Scientist: The target is a DUF306 domain-containing protein from Aeromonas, possibly just one domain of it, and the binder is a nanobody.

Target sequence: MAALVLGGCSVNSGNSMEQFKSQQWQLAGAKGDTFTLQVAGDRLAGRGGCNRYFGAIEQIDASTLTLGPVGATRMMCVEGDLSAREGEFFGKLGQVKGYAVAGDRLELKSADGAVLLTFESRGAAR

Starting nanobody: QVQLQESGGGLVQAGGSLRLSCAASGSISRLAFMGWYRQAPGKQREFVAISYLEATDYAGSVKGRFTISRDNAKNTVYLQMNSLEPEDTAVYYCNVDQDDRQYWGQGTQVTVSA

Backbone model:
């Protein structure tokens, strides 16, 4: 029998998606838990600066992630630079079309594959 | 216009439990954020728990001990507080965030004695 290439068996298996869904994530370089992300059922949830947010997951597979509109609370930031960083975070979340997980790192990506946000794992969710 | 009324606060020994309720009057969207915040004397108000649609999230200090739930038919949000600690002593405020507005209750005192 000629060497049959077993291609197409979703080499981007559910391992990346399971890691994404099973971990608590914090934004790389941010102090403490000021910018976080976790999958909660069919939504992303977390902290964005001074506010809590949820975004419905419209599609997810091994590398694709699309979100519906992100809903966030509208508390006023007391800390000086958090308001600007909050706006940047939510702006980038709105552009997400994909993701990749490598080790303890999560990258959220735009449609053209540019990295928008990088997170580090804080351990298992729940 | 939304008006919020909290109940269920009181004095409890450490390790005990309380259940807070917050009844809303007026029209509450199913897309509203409903949540709990708390403020100890001399401290800033801090986040405790939030519910949006069927999703929930918690402050790290209460995760695993507190559970938020929401009854949309009764326009009511609850906070079940278990394994209470003296550090949980605060005034607890109900919050509804909808239509780009914040609505707050008057607060209910929770006091946890050692």
């Amino acid at each position: 029998m000629a060497a049959l290439v077993l291609g197409g068996c979703s080499v981007n298996s559910g391992n990346s998606m399971e890691q994404f869904k099973s971990q608590q994530w914090q934004l790389a370089g941010a102090k403490g838990d000021t910018f976080t992300l976790q999958v909660a059922g069919d939504r992303l949830a977390g902290r964005g600066g001074c506010n809590r947010y949820f975004g419905a997951i419209e599609q997810i597979d091994a590398s694709t992630l699309t979100l519906g509109p992100v809903g966030a609370t509208r508390m006023m930031c007391v800390e000086g630079d958090l308001s600007a960083r909050e706006g940047e975070f939510f702006g980038k979340l709105g552009q997400v079309k994909g993701y990749a997980v490598a080790g303890d790192r999560l990258e959220l990506k735009s449609a053209d594959g540019a990295v928008l946000l990088t997170f580090e794992s804080r351990g298992a969710a729940r | 216009q939304v008006q919020l009324q909290e109940s269920g606060g009181g004095l409890v020994q450490a390790g005990g439990s309380l259940r807070l309720s917050c009844a809303a009057s007026g029209s509450i969207s199913r897309l509203a954020f409903m949540g709990w915040y708390r403020q100890a004397p001399g401290k800033q108000r801090e986040f405790v728990a939030i519910s949006y649609l069927e999703a929930t999230d918690y402050a790290g200090s209460v995760k695993g001990r507190f559970t938020i739930s929401r009854d949309n038919a009764k326009n009511t949000v609850y906070l079940q507080m278990n394994s209470l600690e003296p550090e949980d002593t605060a005034v607890y405020y109900c919050n509804v965030d909808q239509d780009d507005r914040q609505y707050w209750g008057q607060g209910t005192q929770v006091t946890v004695s050692a």

Where does the nanobody sit?

Colleague: Across target strands bearing R43, R52 and F54, and a target loop running from G71 to M75. Numbering is sequential along each chain, with no antibody scheme. The structures and binding changes all come from computational predictions, with nothing measured. Each mutant is compared with the incumbent, the best design so far.

Scientist: Binder F33, in CDR1, rests against target F54, G71, A72 and T73. Frankly, is F33L bad news for binding?

Colleague: Yes, predicted binding suffers badly, and no reliable pose emerges. Leucine is still hydrophobic, but probably cannot cover the patch as the flat ring does.

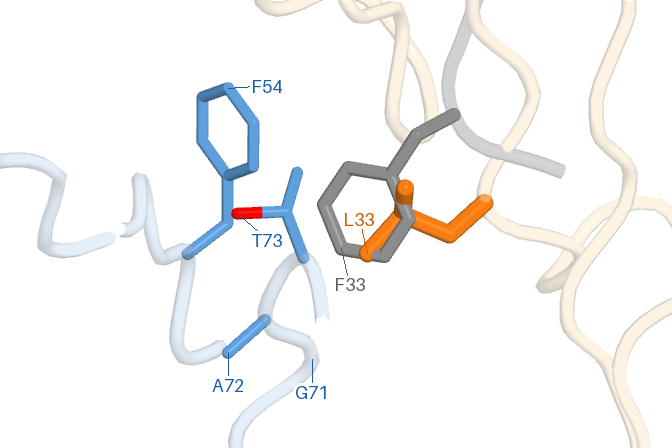
F33L, with the old side chain gray, the new one orange, and target F54, G71, A72 and T73 blue. The close-ups each come from a single predicted structure, whose polar contacts are dashed; only those that persist from model to model count as bonds in the text.

Scientist: Binder L53, in CDR2, has no consistent target contact. Is L53D a neutral change?

Colleague: Yes, it is predicted to be about neutral, so it isn't kept. The aspartate only grazes target R43, apparently too lightly to matter.

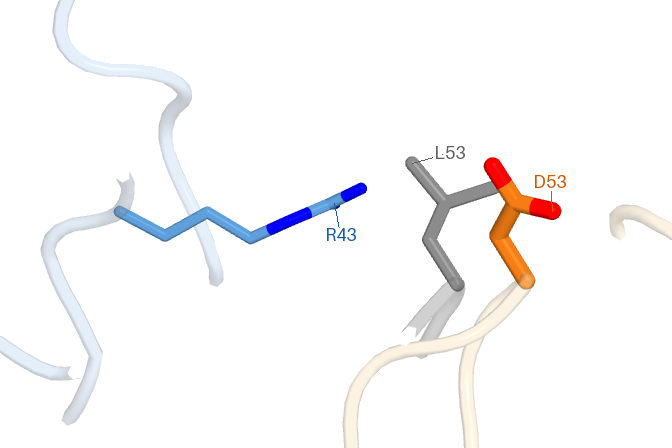
L53D beside target R43.

Scientist: Binder D100, in CDR3, forms a salt bridge with target R74. Briefly, how does D100Y change binding?

Colleague: It boosts predicted binding, and this mutant becomes the incumbent. Tyrosine lies against R74 in place of the bridge. Perhaps the aspartate costs more than it returns, since a charge must shed water to pair up.

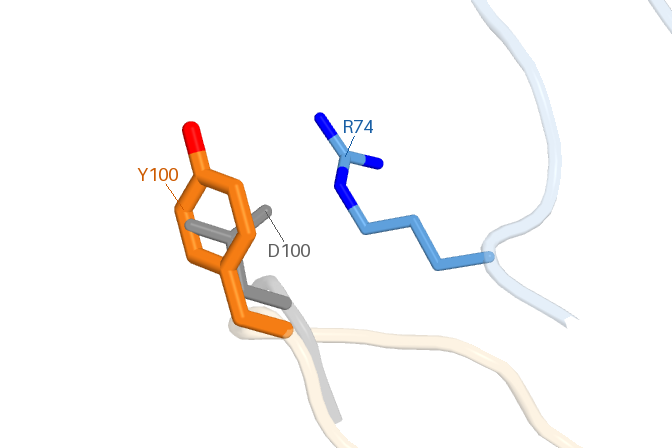
D100Y beside target R74.

Scientist: Binder I50, in CDR2, nestles against target R52 and F54. Is I50F worth pursuing?

Colleague: No, it is predicted to bind far worse, with no dependable placement. The larger ring probably crowds a snug space.

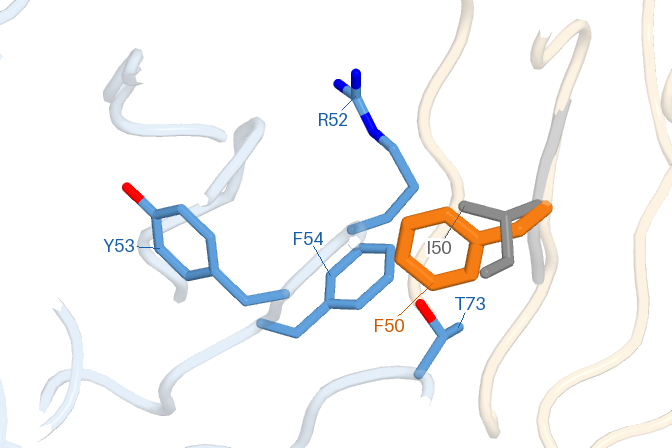
I50F overlaid on the incumbent's pose, with target R52, Y53, F54 and T73.

Scientist: Binder Y52, also in CDR2, leans on target F54. Is Y52S bad news?

Colleague: Yes, modelled binding suffers severely, and the pose becomes uncertain. Serine keeps a hydroxyl but is likely too small to replace the contact between aromatic rings.

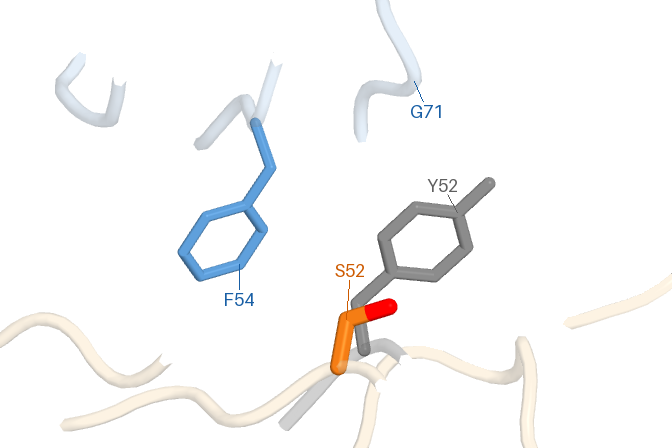
Y52S with target F54 and G71.

Scientist: Binder D57, in CDR2, makes a salt bridge to target R52 and touches A45 and F54. Is D57T neutral for binding?

Colleague: No, it is predicted to be highly detrimental, leaving no trustworthy pose. Uncharged threonine cannot form the bridge, which suggests this charge pair matters.

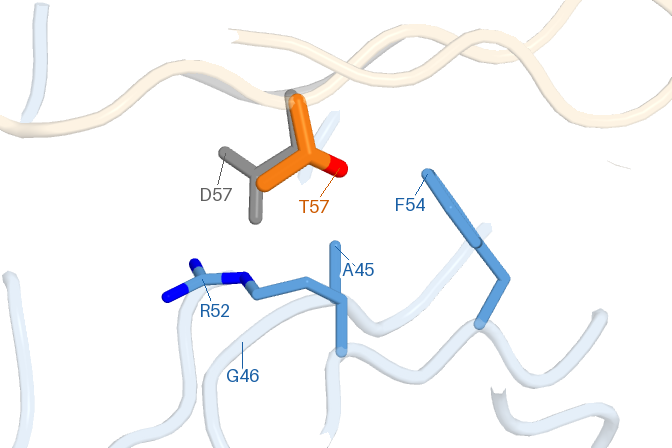
D57T overlaid on the incumbent's pose, with target A45, G46, R52 and F54.

Scientist: Its CDR2 neighbour T56 just brushes target F54. What does T56W do?

Colleague: It erodes predicted binding. Tryptophan still only brushes F54, so it seems to add awkward bulk without useful contact.

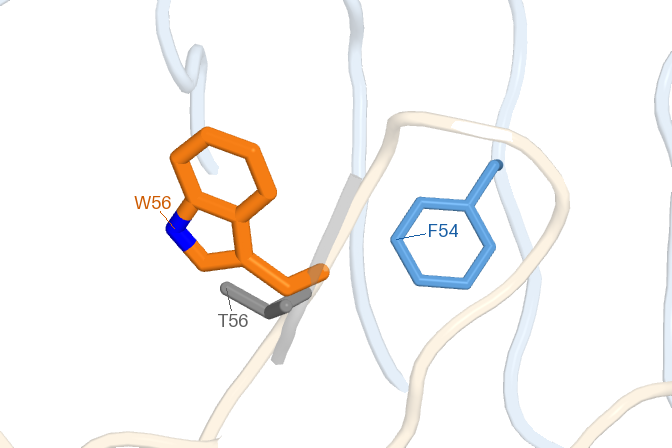
T56W near target F54.

Scientist: Back to binder F33, which spans target F54 and G71 through T73. Is the F33Q mutant worth following up?

Colleague: No, it is expected to bind much worse, and its position is unresolved. A flexible polar amide is probably a poor substitute for a broad nonpolar face.

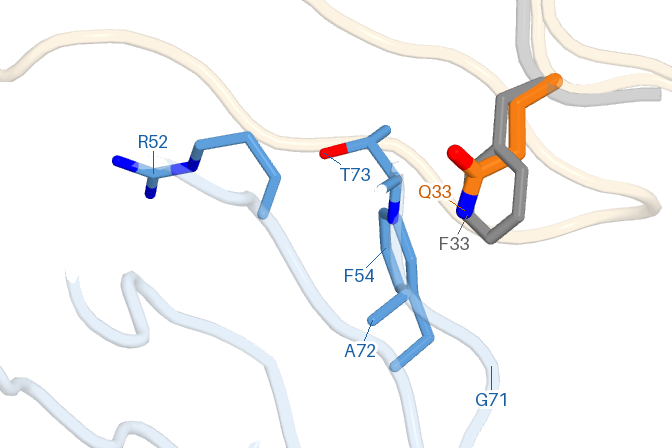
F33Q overlaid on the incumbent's pose, with target R52, F54, G71, A72 and T73.

Scientist: Does F33K, replacing that same ring, spell trouble?

Colleague: Yes, computed binding falls steeply, again without a credible pose. Lysine loses the ring and may also bury a positive charge near target R52.

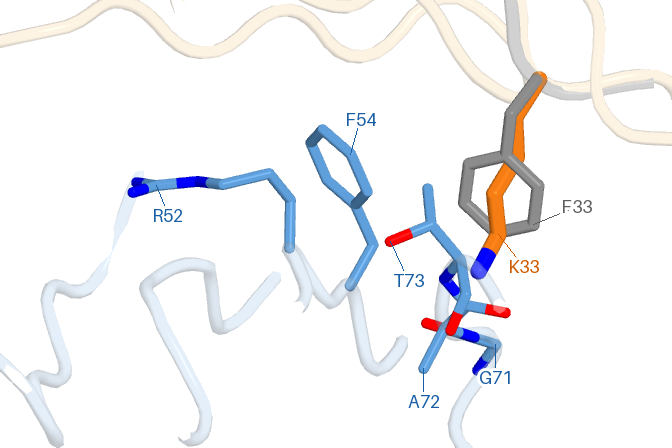
F33K overlaid on the incumbent's pose, with target R52, F54, G71, A72 and T73.

Scientist: In the incumbent, binder L53 grazes target R43. Is L53F a neutral change?

Colleague: No, it is very damaging in the prediction, and no clear pose remains. Leucine's faint contact doesn't explain so large a loss.

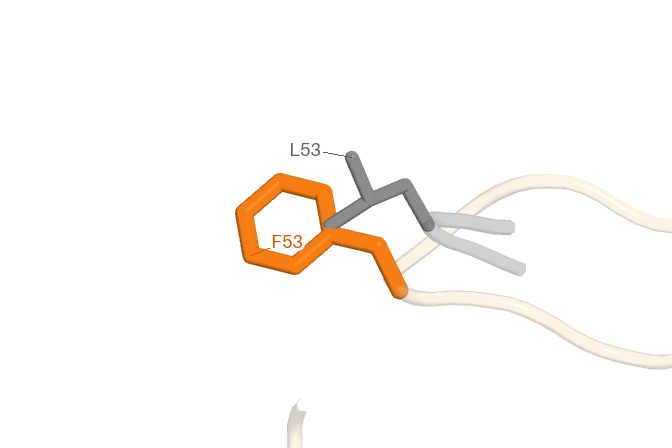
L53F, with no target residue close enough to be drawn.

Scientist: And how does swapping that lightly touching leucine through L53D change binding, now that the binder carries Y100?

Colleague: It leaves predicted binding about as is. This time the aspartate forms a salt bridge with target R43, but the pair may be too exposed to water to pay off. Leucine stays.

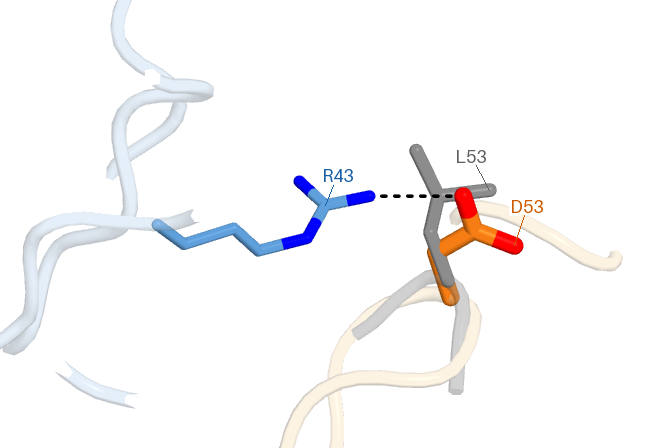
L53D with target R43.

Scientist: Binder D97, in CDR3, sits against target T73 and hydrogen-bonds to the backbone of R74. Is D97E worth pursuing?

Colleague: Yes, it is predicted to bind better, and it joins D100Y in the new incumbent. Glutamate makes the same contacts, so they alone don't explain the gain. Its extra methylene may let it reach the backbone more comfortably.

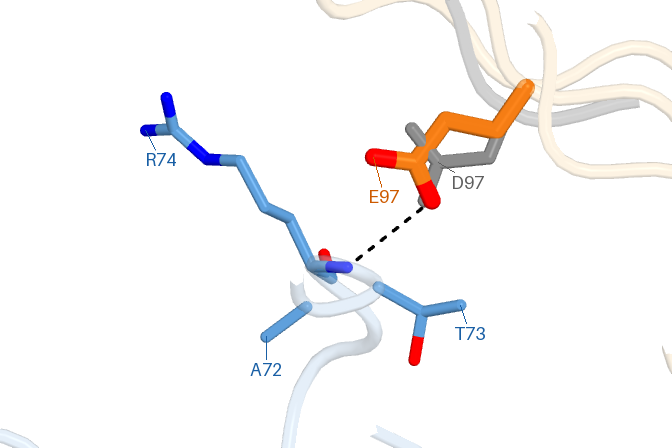
D97E with target A72, T73 and R74.

Scientist: Binder Q102, in CDR3, lies against target M75. Honestly, is Q102N bad news?

Colleague: Yes, predicted binding suffers. Asparagine only skims target R74 and M75, probably because it is one carbon shorter.

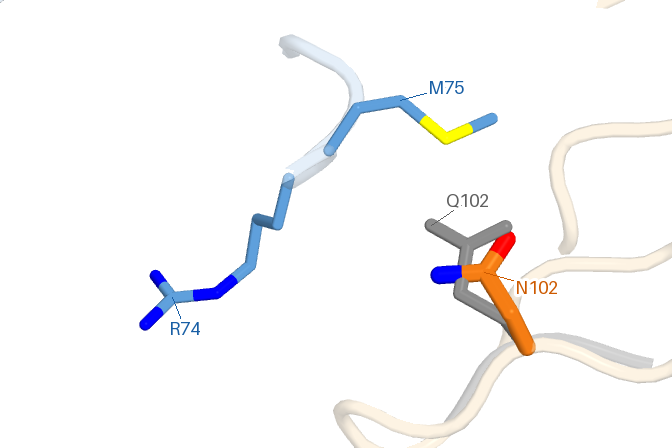
Q102N with target R74 and M75.

Scientist: Binder E97 now holds the contact with target T73 and the hydrogen bond to R74's backbone. Is E97Y neutral?

Colleague: No, it is strongly detrimental to modelled binding, and the nanobody has no convincing placement. The bulky ring likely cannot reproduce the carboxylate's fit against the backbone.

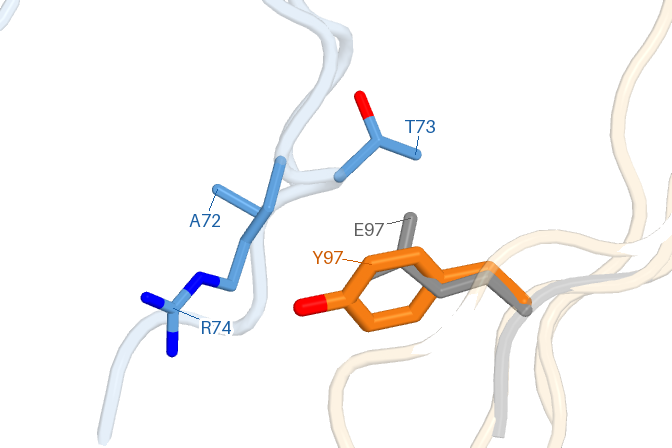
E97Y overlaid on the incumbent's pose, with target A72, T73 and R74.

Scientist: Return to binder I50, tucked against target R52 and F54. What does I50Q do to binding?

Colleague: It sharply erodes predicted binding and leaves the pose in doubt. Taken with I50F, this suggests the spot needs both a nonpolar surface and a compact shape.

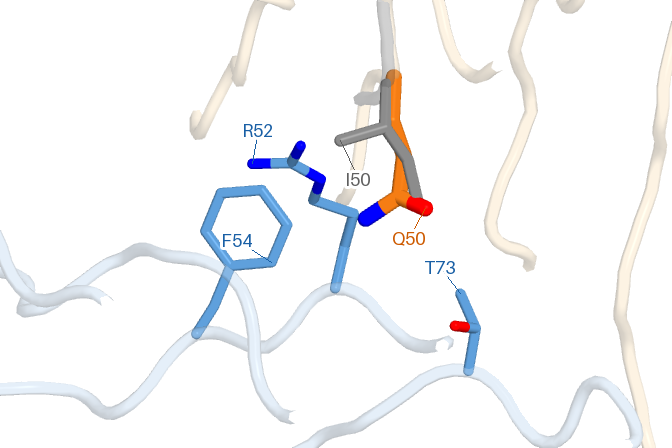
I50Q overlaid on the incumbent's pose, with target R52, F54 and T73.

Scientist: Binder Y52 now touches both F54 and G71 on the target. Is Y52V worth taking further?

Colleague: No, it is expected to bind far worse, with no reliable pose. Since valine fails like serine, the tyrosine's reach and ring probably matter more than polarity alone.

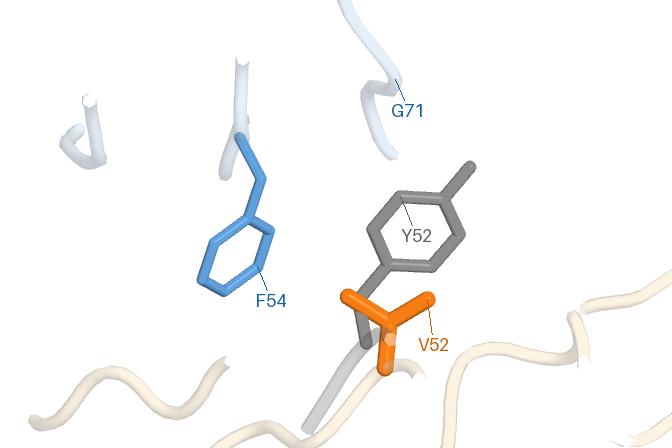
Y52V overlaid on the incumbent's pose, with target F54 and G71.

Scientist: Binder T56 still makes only glancing contact with target F54. Does T56S hurt?

Colleague: No, the prediction is roughly neutral, and threonine stays. Serine lightly touches target A40 and F54, so the lost methyl seems to contribute little.

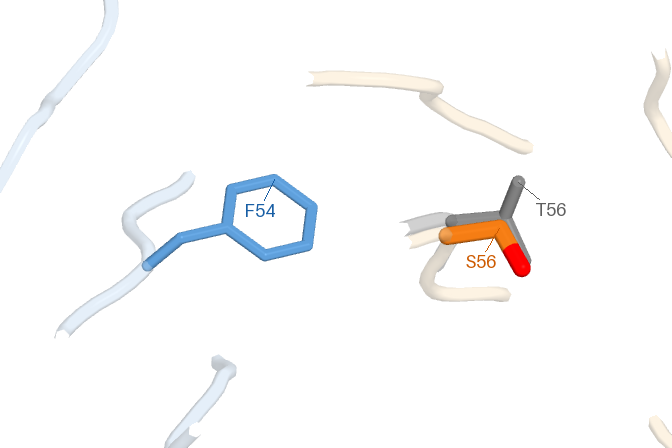
T56S near target F54.

Scientist: Binder Y100 rests on target R74. Is Y100G neutral as far as binding goes?

Colleague: Yes, about neutral in the prediction, so tyrosine stays. Glycine has no lasting target contact, which suggests the D100Y gain owes more to removing aspartate than to adding a ring, though this comparison has binder E97 present.

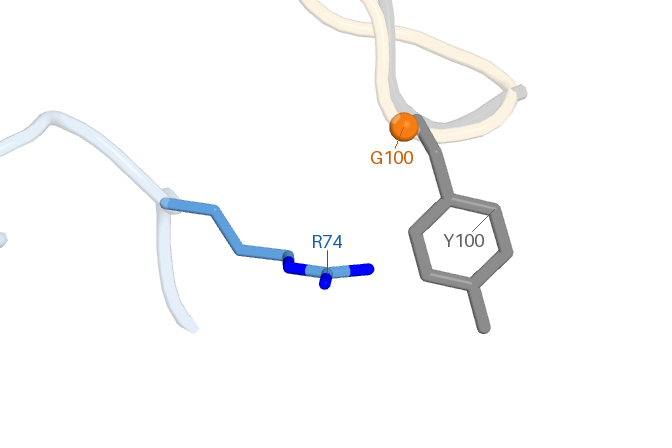
Y100G beside target R74.

Scientist: Which design comes out best overall?

Colleague: The starting nanobody with D97E and D100Y. It is predicted to bind far better than the start, with moderate confidence in the modelled interface.

Final nanobody: QVQLQESGGGLVQAGGSLRLSCAASGSISRLAFMGWYRQAPGKQREFVAISYLEATDYAGSVKGRFTISRDNAKNTVYLQMNSLEPEDTAVYYCNVEQDYRQYWGQGTQVTVSA

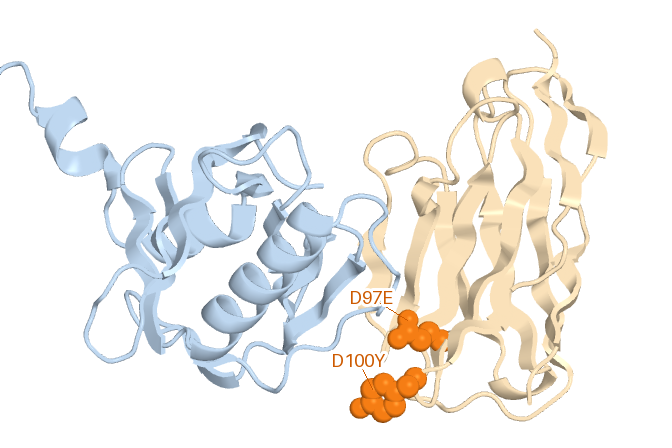
The final complex, with the target pale blue, the binder pale orange, and the D97E and D100Y side chains as orange spheres.

Scientist: So what does this target want from a binder?

Colleague: The predictions favor a closely fitted cluster around target F54: aromatic rings at binder F33 and Y52, and a compact hydrophobic side chain at I50. Next to it, they favor the negative charge of binder D57 paired with target R52.

Along the target loop, they favor glutamate at binder position 97 to meet the backbone of target R74, and glutamine at 102 to reach target M75. The binder's framework also makes contact, with Y37 and W104 on target M75, F47 on target R52, and K63 on target R126, but no mutant tests those positions.

Scientist: And what should a design avoid?

Colleague: The predictions argue against losing the rings at binder positions 33 and 52, making 50 bulkier or polar, removing the acids at 57 and 97, or shortening 102. Binder positions 53 and 56 tolerate the small replacements tried but not the large aromatics. Position 100 does about as well with glycine as with tyrosine, and less well with aspartate. So avoid assuming that every target arginine needs an acidic partner: the bridge to R52 appears important, while those to R43 and R74 bring no predicted advantage.